Our target is a YdaS/YdaT antitoxin from a toxin-antitoxin system of Pseudomonadota. Its site spans helices and neighbouring loops, with hydrophobic side chains bordered by polar ones.

Here is the target: MNLNQYLNEIENSNRFAKRIGVPLPSVSHWRHNKRQVPLAKALLIESATNGLVTRKELRPDDWQTWWPELAKKEQTDSEKAA

And here is our starting design, an 82-residue helical minibinder: SMLKRKLRKILKKVLKIIEKNLSEDALGPWRKEKKRVKAGEFDKKKALNITKAAINDVEFEPDPNPKAIKELKKLLKEVKAL

Backbone model:
């Protein structure tokens, strides 16, 4: 699920911001795609949401640059399913 | 090639700025990327993504260094010009 869905359906943005230790305006900017989520914060958010919001979903345009091992896993899983 | 040598020189500068300007808990993804750059695993598209991400991540720090941001923006222009 994306960050906006998570904040609407599972945990409100004020509680989430306090829990992960970031300013609430930063969470607002990220959920509305006004600013790019920093690399380390993408990892933090994925962990804090127990994988519901992934680093791939937080950085859809460039996640392969940073985490090519995830791209390799997806490619391998697709080949096994075929 | 001359393009790859120019890109590597720029990326080394970007990564040095990152190491001086991000807190320790933010450096993990960047250290992984430094290893990939040393191994020659980059192109112009990746260099653009790395430099844009560096600006974003330094700007997110609680007390961002404006000189570092200015230098990173100059380096981004240099990558775009190649």
């Amino acid at each position: 699920m994306n960050l906006n869905q998570y904040l609407n359906e599972i945990e409100n943005s004020n509680r989430f911001a306090k829990r992960i230790g970031v300013p609430l305006p930063s969470v607002s900017h990220w959920r509305h795609n006004k600013r790019q989520v920093p690399l380390a914060k993408a990892l933090l958010i994925e962990s804090a949401t127990n994988g519901l919001v992934t680093r791939k979903e937080l950085r859809p345009d460039d996640w392969q640059t940073w985490w090519p091992e995830l791209a390799k896993k997806e490619q391998t899983d697709s080949e096994k399913a075929a | 090639s001359m393009l790859k040598r120019k890109l590597r020189k720029i990326l080394k500068k970007v990564l040095k700025i990152i190491e001086k300007n991000l807190s320790e808990d933010a450096l993990g993804p960047w250290r992984k990327e430094k290893k990939r750059v040393k191994a020659g695993e980059f192109d112009k598209k990746k260099a653009l993504n790395i430099t844009k991400a560096a600006i974003n991540d330094v700007e997110f720090e609680p007390d961002p260094n404006p000189k570092a941001i200015k230098e990173l923006k100059k380096l981004l222009k240099e990558v775009k010009a190649l």

The binder's second and third helices face the site, covering the target's Leu39 and Trp66 and reaching the loop from Arg35 to Pro38. Every structure and every change in binding you will meet is computed, not measured.

We begin with I50V, K52Q and D57K, all in helix 3. This candidate is predicted to be a far worse binder than the start. The binder's Ile50 originally rests on target Trp66, Asp57 hydrogen-bonds to the backbone of target Leu39, and Lys52 has no steady partner. The variant cannot be placed reliably, perhaps because lysine cannot accept a hydrogen bond as aspartate can.

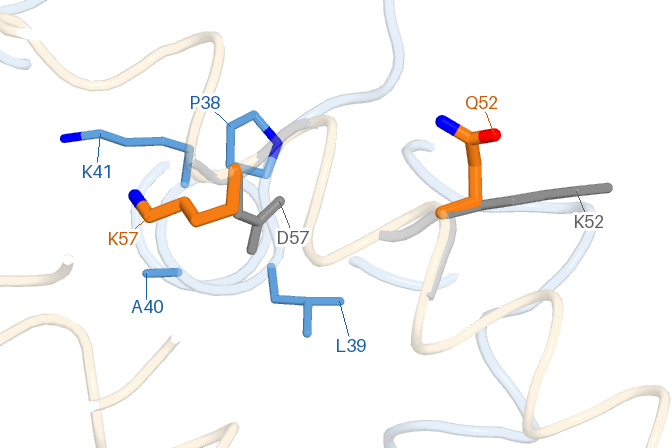
D57K and K52Q are overlaid on the earlier pose near target Pro38 through Lys41, with old side chains gray, new ones orange and target residues blue. Dashes in these pictures mark polar contacts in a single prediction; only those that persist from model to model count as bonds in the text.

With I50V, N56D and E59K, modelled binding deteriorates sharply. In the start, binder Asn56 hydrogen-bonds to the backbone of target Gln36, and binder Glu59 forms a salt bridge with target Arg35. No dependable arrangement survives. Lysine facing arginine could be repulsive, though we cannot separate the replacements.

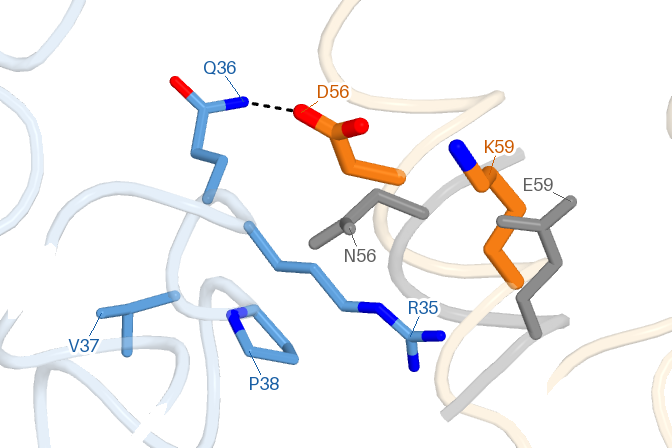
N56D and E59K appear beside target Arg35 through Pro38.

Next come A26E, E33Q and D57E: a large gain in predicted affinity. In helix 2, Gln33 keeps its predecessor's contact with target Trp66 and adds a hydrogen bond to the backbone of Thr65, plausibly because an amide can donate where a carboxylate cannot. Binder Glu57 preserves the contacts with target Pro38 and Leu39, while position 26 still only grazes target Ala40. Binder Asn49 also settles against target Asp62 and Thr65. We carry all three replacements forward as the current lead.

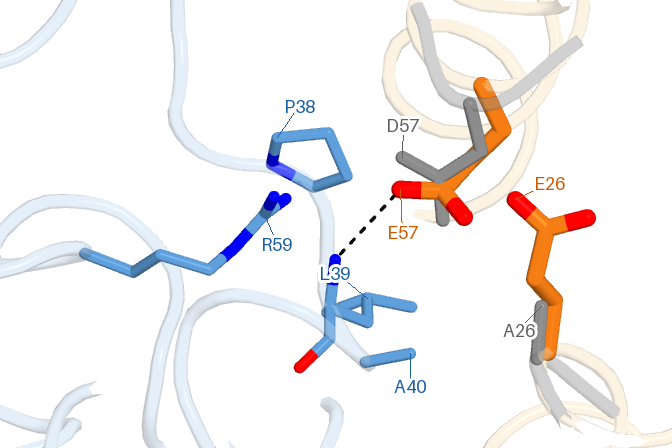
D57E and A26E are shown with target Pro38, Leu39, Ala40 and Arg59.

The candidate with R36S and E57L is expected to bind far more weakly than the current lead. Binder Arg36 lies against target Pro68, which a short serine may not reach, and leucine at 57 has no side-chain group to hydrogen-bond with target Leu39. Either could explain why no convincing complex emerges.

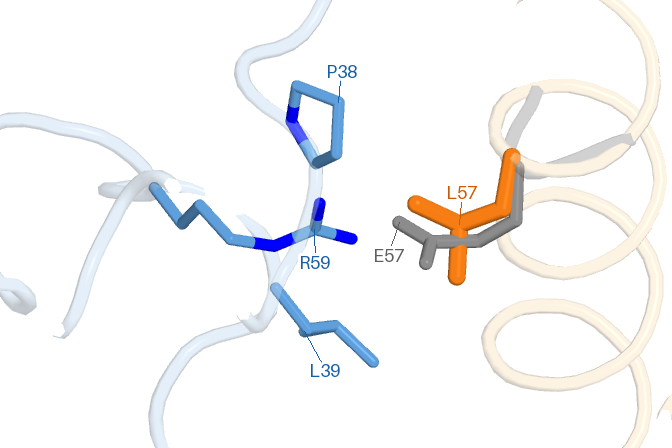
E57L is overlaid on the earlier pose beside target Pro38, Leu39 and Arg59.

For R36L with N56E, predicted binding falls steeply. The lead uses these positions to touch target Pro68 and bond to the backbone of Gln36, whereas the variant's placement is uncertain. Both replacements remove side-chain hydrogen-bond donors, which may matter near the target's exposed backbone.

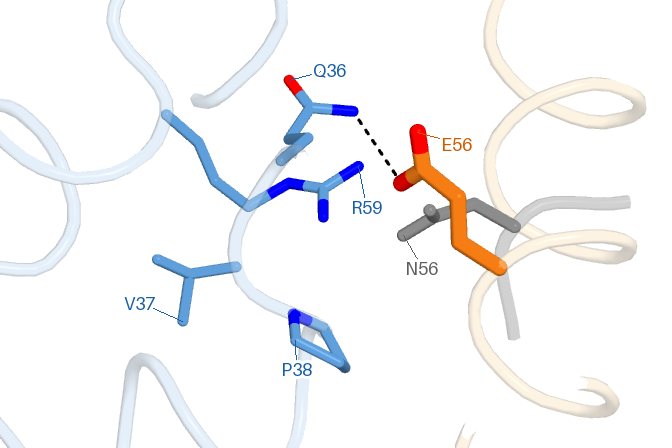
N56E appears with target Gln36, Val37, Pro38 and Arg59.

Now R36Q and N49R: a large loss in computed affinity. Besides altering the partner of target Pro68, this replaces binder Asn49, which fits against target Asp62 and hydrogen-bonds to Thr65. Arginine near an aspartate sounds attractive, but it may be too bulky here, and no clear binding mode remains.

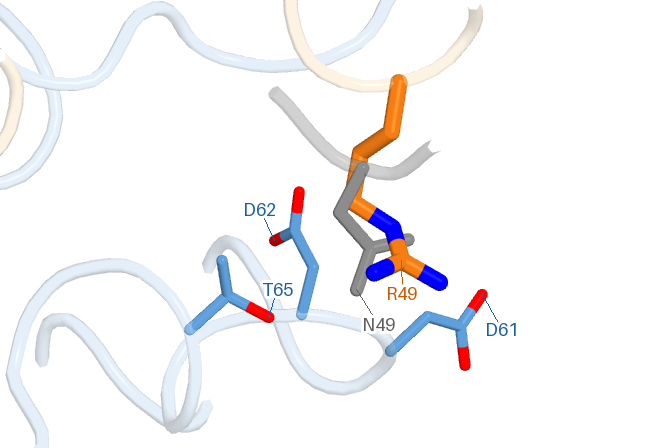
N49R is shown beside target Asp61, Asp62 and Thr65.

K46R with I50V makes a far worse predicted binder than the current lead. Yet position 46 still touches target Thr65, and position 50 still touches Trp66, so the contacts do not explain the drop. Valine is one carbon smaller and may cover the ring less well, but the arginine could also be responsible.

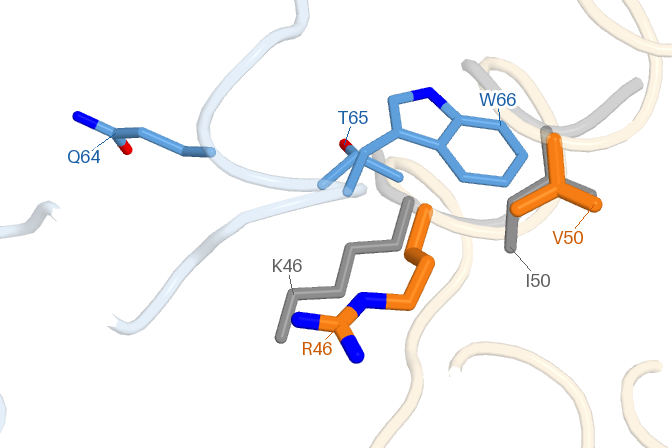
I50V and K46R appear with target Gln64, Thr65 and Trp66.

With P29N, N49H and I50K, binding is expected to deteriorate greatly. In the lead, Pro29 meets target Leu39, Asn49 bonds to target Thr65, and Ile50 leans on target Trp66. The variant finds no reliable seat, possibly because polar and charged groups now face hydrophobic surfaces.

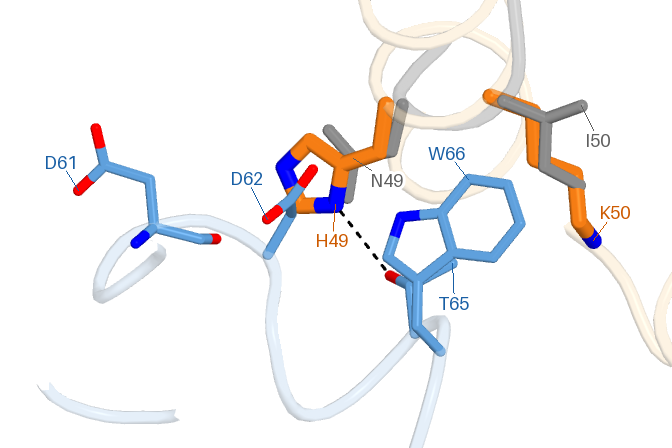
N49H and I50K are drawn with target Asp61, Asp62, Thr65 and Trp66.

Then E41K, P62K and D63N: a gain in modelled affinity. These binder loop positions have no lasting contact with the target before or after, so direct contacts offer no explanation. The binder becomes more positive, and longer-range electrostatics or loop shape might contribute. This candidate becomes the current lead.

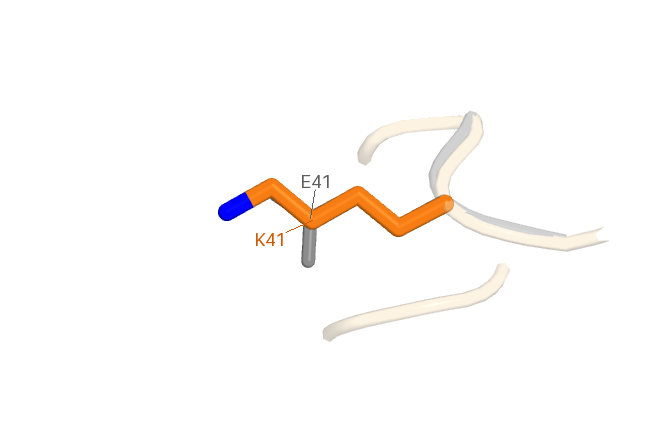
E41K is shown with no target residue close enough to draw.

The W30L, I50S and F60H candidate is predicted to bind far worse than that lead. Binder Trp30 spans target Leu39 and Trp66, Ile50 covers target Thr65 and Trp66, and Phe60 rests along target Arg35. Smaller or more polar side chains probably bury less hydrophobic surface, and the complex is no longer well defined.

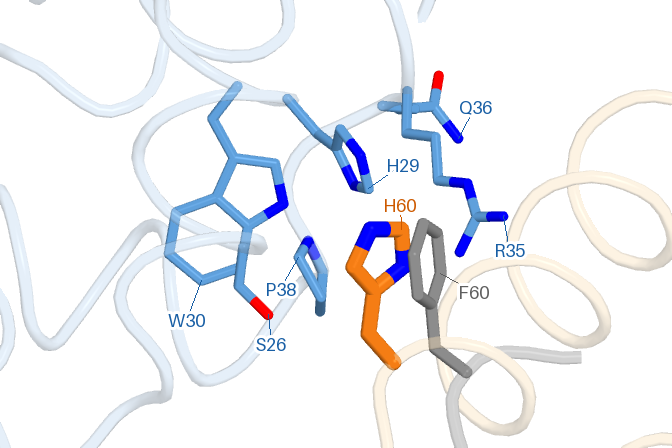
F60H appears among target Ser26, His29, Trp30, Arg35, Gln36 and Pro38.

For I50V with E57R, computed binding weakens drastically. The lead's contacts around target Trp66, Pro38 and Leu39 give way to an uncertain placement. Arginine, like lysine earlier, may be a poor partner for the Leu39 backbone, but both arrive alongside I50V, so we cannot blame charge alone.

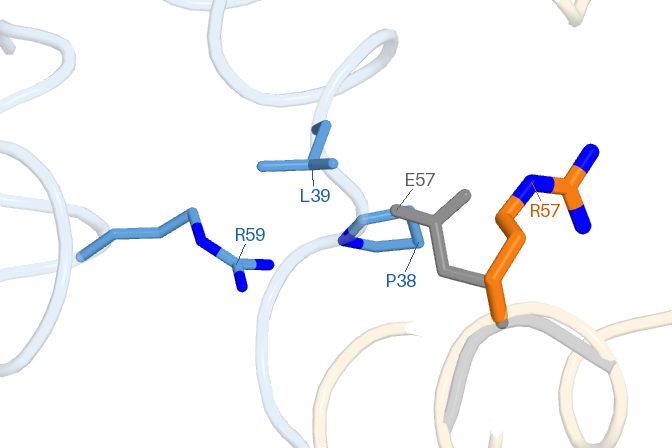
E57R is overlaid on the earlier pose near target Pro38, Leu39 and Arg59.

Consider W30F, N56Y and E57L: a large loss in expected affinity. The ring spanning target Leu39 and Trp66 shrinks, a bulky tyrosine replaces the asparagine bonded to target Gln36, and leucine replaces the glutamate bonded to target Leu39. Any of these might be why no trustworthy fit appears.

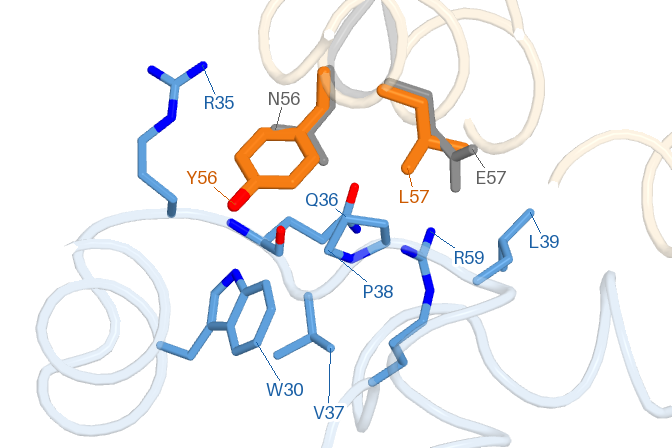
N56Y and E57L are overlaid on the earlier pose beside target Arg35 through Leu39.

D43N with E57Q gives a better predicted binder than the current lead. Binder loop position 43 still lacks a steady partner, and Gln57 only brushes target Pro38 and Leu39, giving up the backbone hydrogen bond. Binder Asn56 also loses its bond to the backbone of target Gln36, but binder Glu26 gains a salt bridge with target Lys41. That pairing, or the removal of negative charge, may outweigh the losses. Both replacements join the current lead.

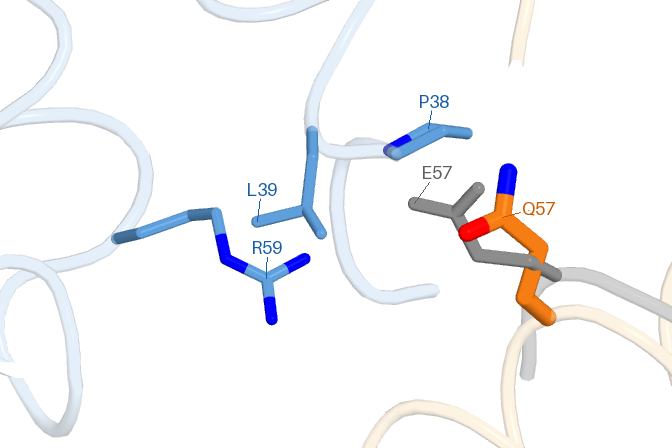
E57Q is shown with target Pro38, Leu39 and Arg59.

With L3M, D25E and Q57E, predicted binding deteriorates. Binder Glu57 regains its packing and its bond to the backbone of target Leu39, while position 3 has no steady contact either way. However, binder Asp25 has a salt bridge to target Lys41, and Glu25 merely skims Ala40 and Lys41. Losing that bridge may cost more than the restored bond returns.

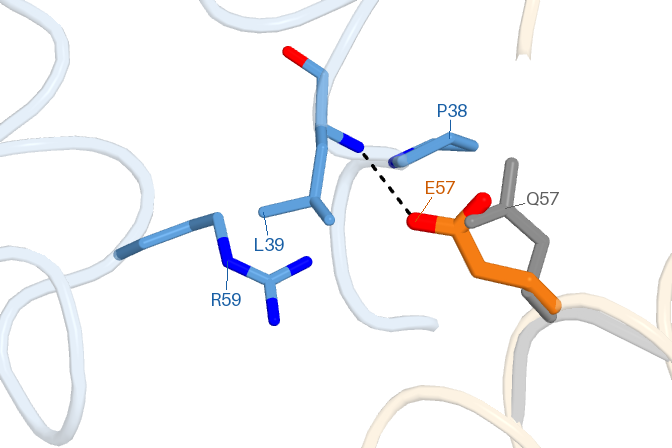
Q57E appears beside target Pro38, Leu39 and Arg59.

Now D25E and K74R: essentially no change in computed affinity. Here binder Glu25 keeps the salt bridge to target Lys41, and position 74, in helix 4, stays out of the interface. This suggests that either acid can serve at 25 when the bridge holds. The current lead stands.

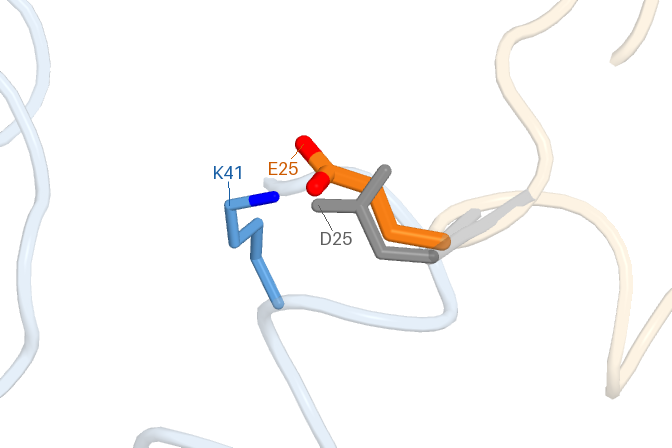
D25E is drawn with target Lys41.

The E26D, K46Q and I50K candidate is modelled as a far worse binder than the current lead. It shortens the acid paired with target Lys41, changes a partner of Thr65, and again puts a charge where isoleucine meets Trp66. Burying that charge could be costly, although with no credible placement we cannot single it out.

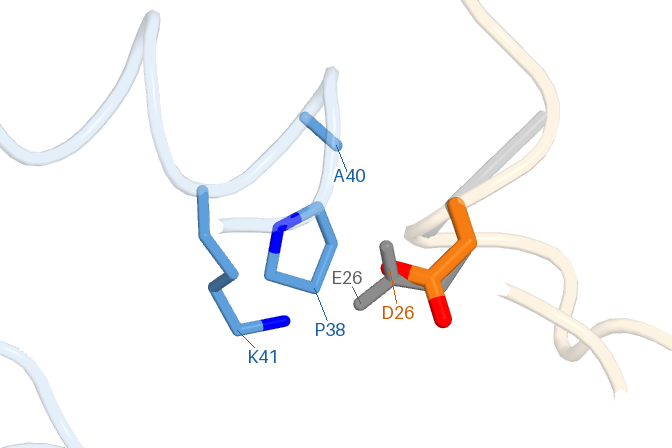
E26D is overlaid on the earlier pose near target Pro38, Ala40 and Lys41.

Our best design overall therefore carries A26E, E33Q, E41K, D43N, D57Q, P62K and D63N, and is predicted to bind far better than the start, with a confidently modelled interface.

Here is its sequence: SMLKRKLRKILKKVLKIIEKNLSEDELGPWRKQKKRVKAGKFNKKKALNITKAAINQVEFEKNPNPKAIKELKKLLKEVKAL

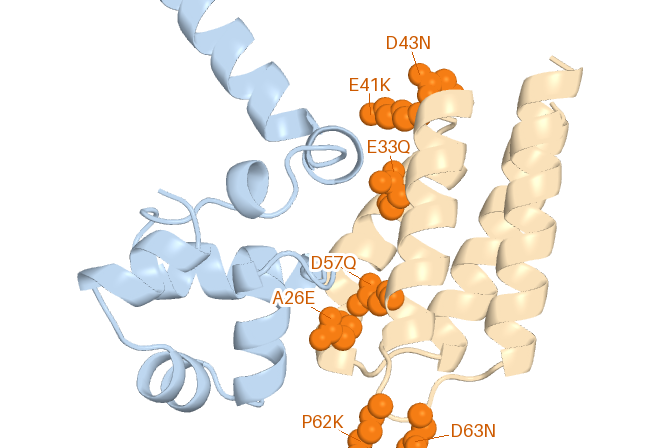
The whole final complex shows the target in pale blue and the binder in pale orange, with side chains that differ from the start as orange spheres.

So what does this target want? The predictions favor hydrophobic cover for its Leu39 and Trp66, supplied by binder Pro29, Trp30, Ile50 and Ala53. Around that, they favor hydrogen-bonding side chains: binder Gln33 and Arg36 reach the backbone of target Thr65 and Trp66, while compact Asn49 bonds to Thr65, with binder Lys46 alongside. Acids at binder positions 25 and 26 pair with target Lys41, and binder Asn56 and Phe60 rest on target Gln36 and Arg35. Glutamine or an acid fits at binder position 57, and less acidic binder loops accompany predicted gains.

The predictions argue against shrinking or charging binder Ile50, shrinking Trp30, replacing Arg36, Asn49 or Asn56, and putting leucine or a positive charge at 57. Because every candidate combines replacements, treat these as patterns across designs, with each position's own share still uncertain.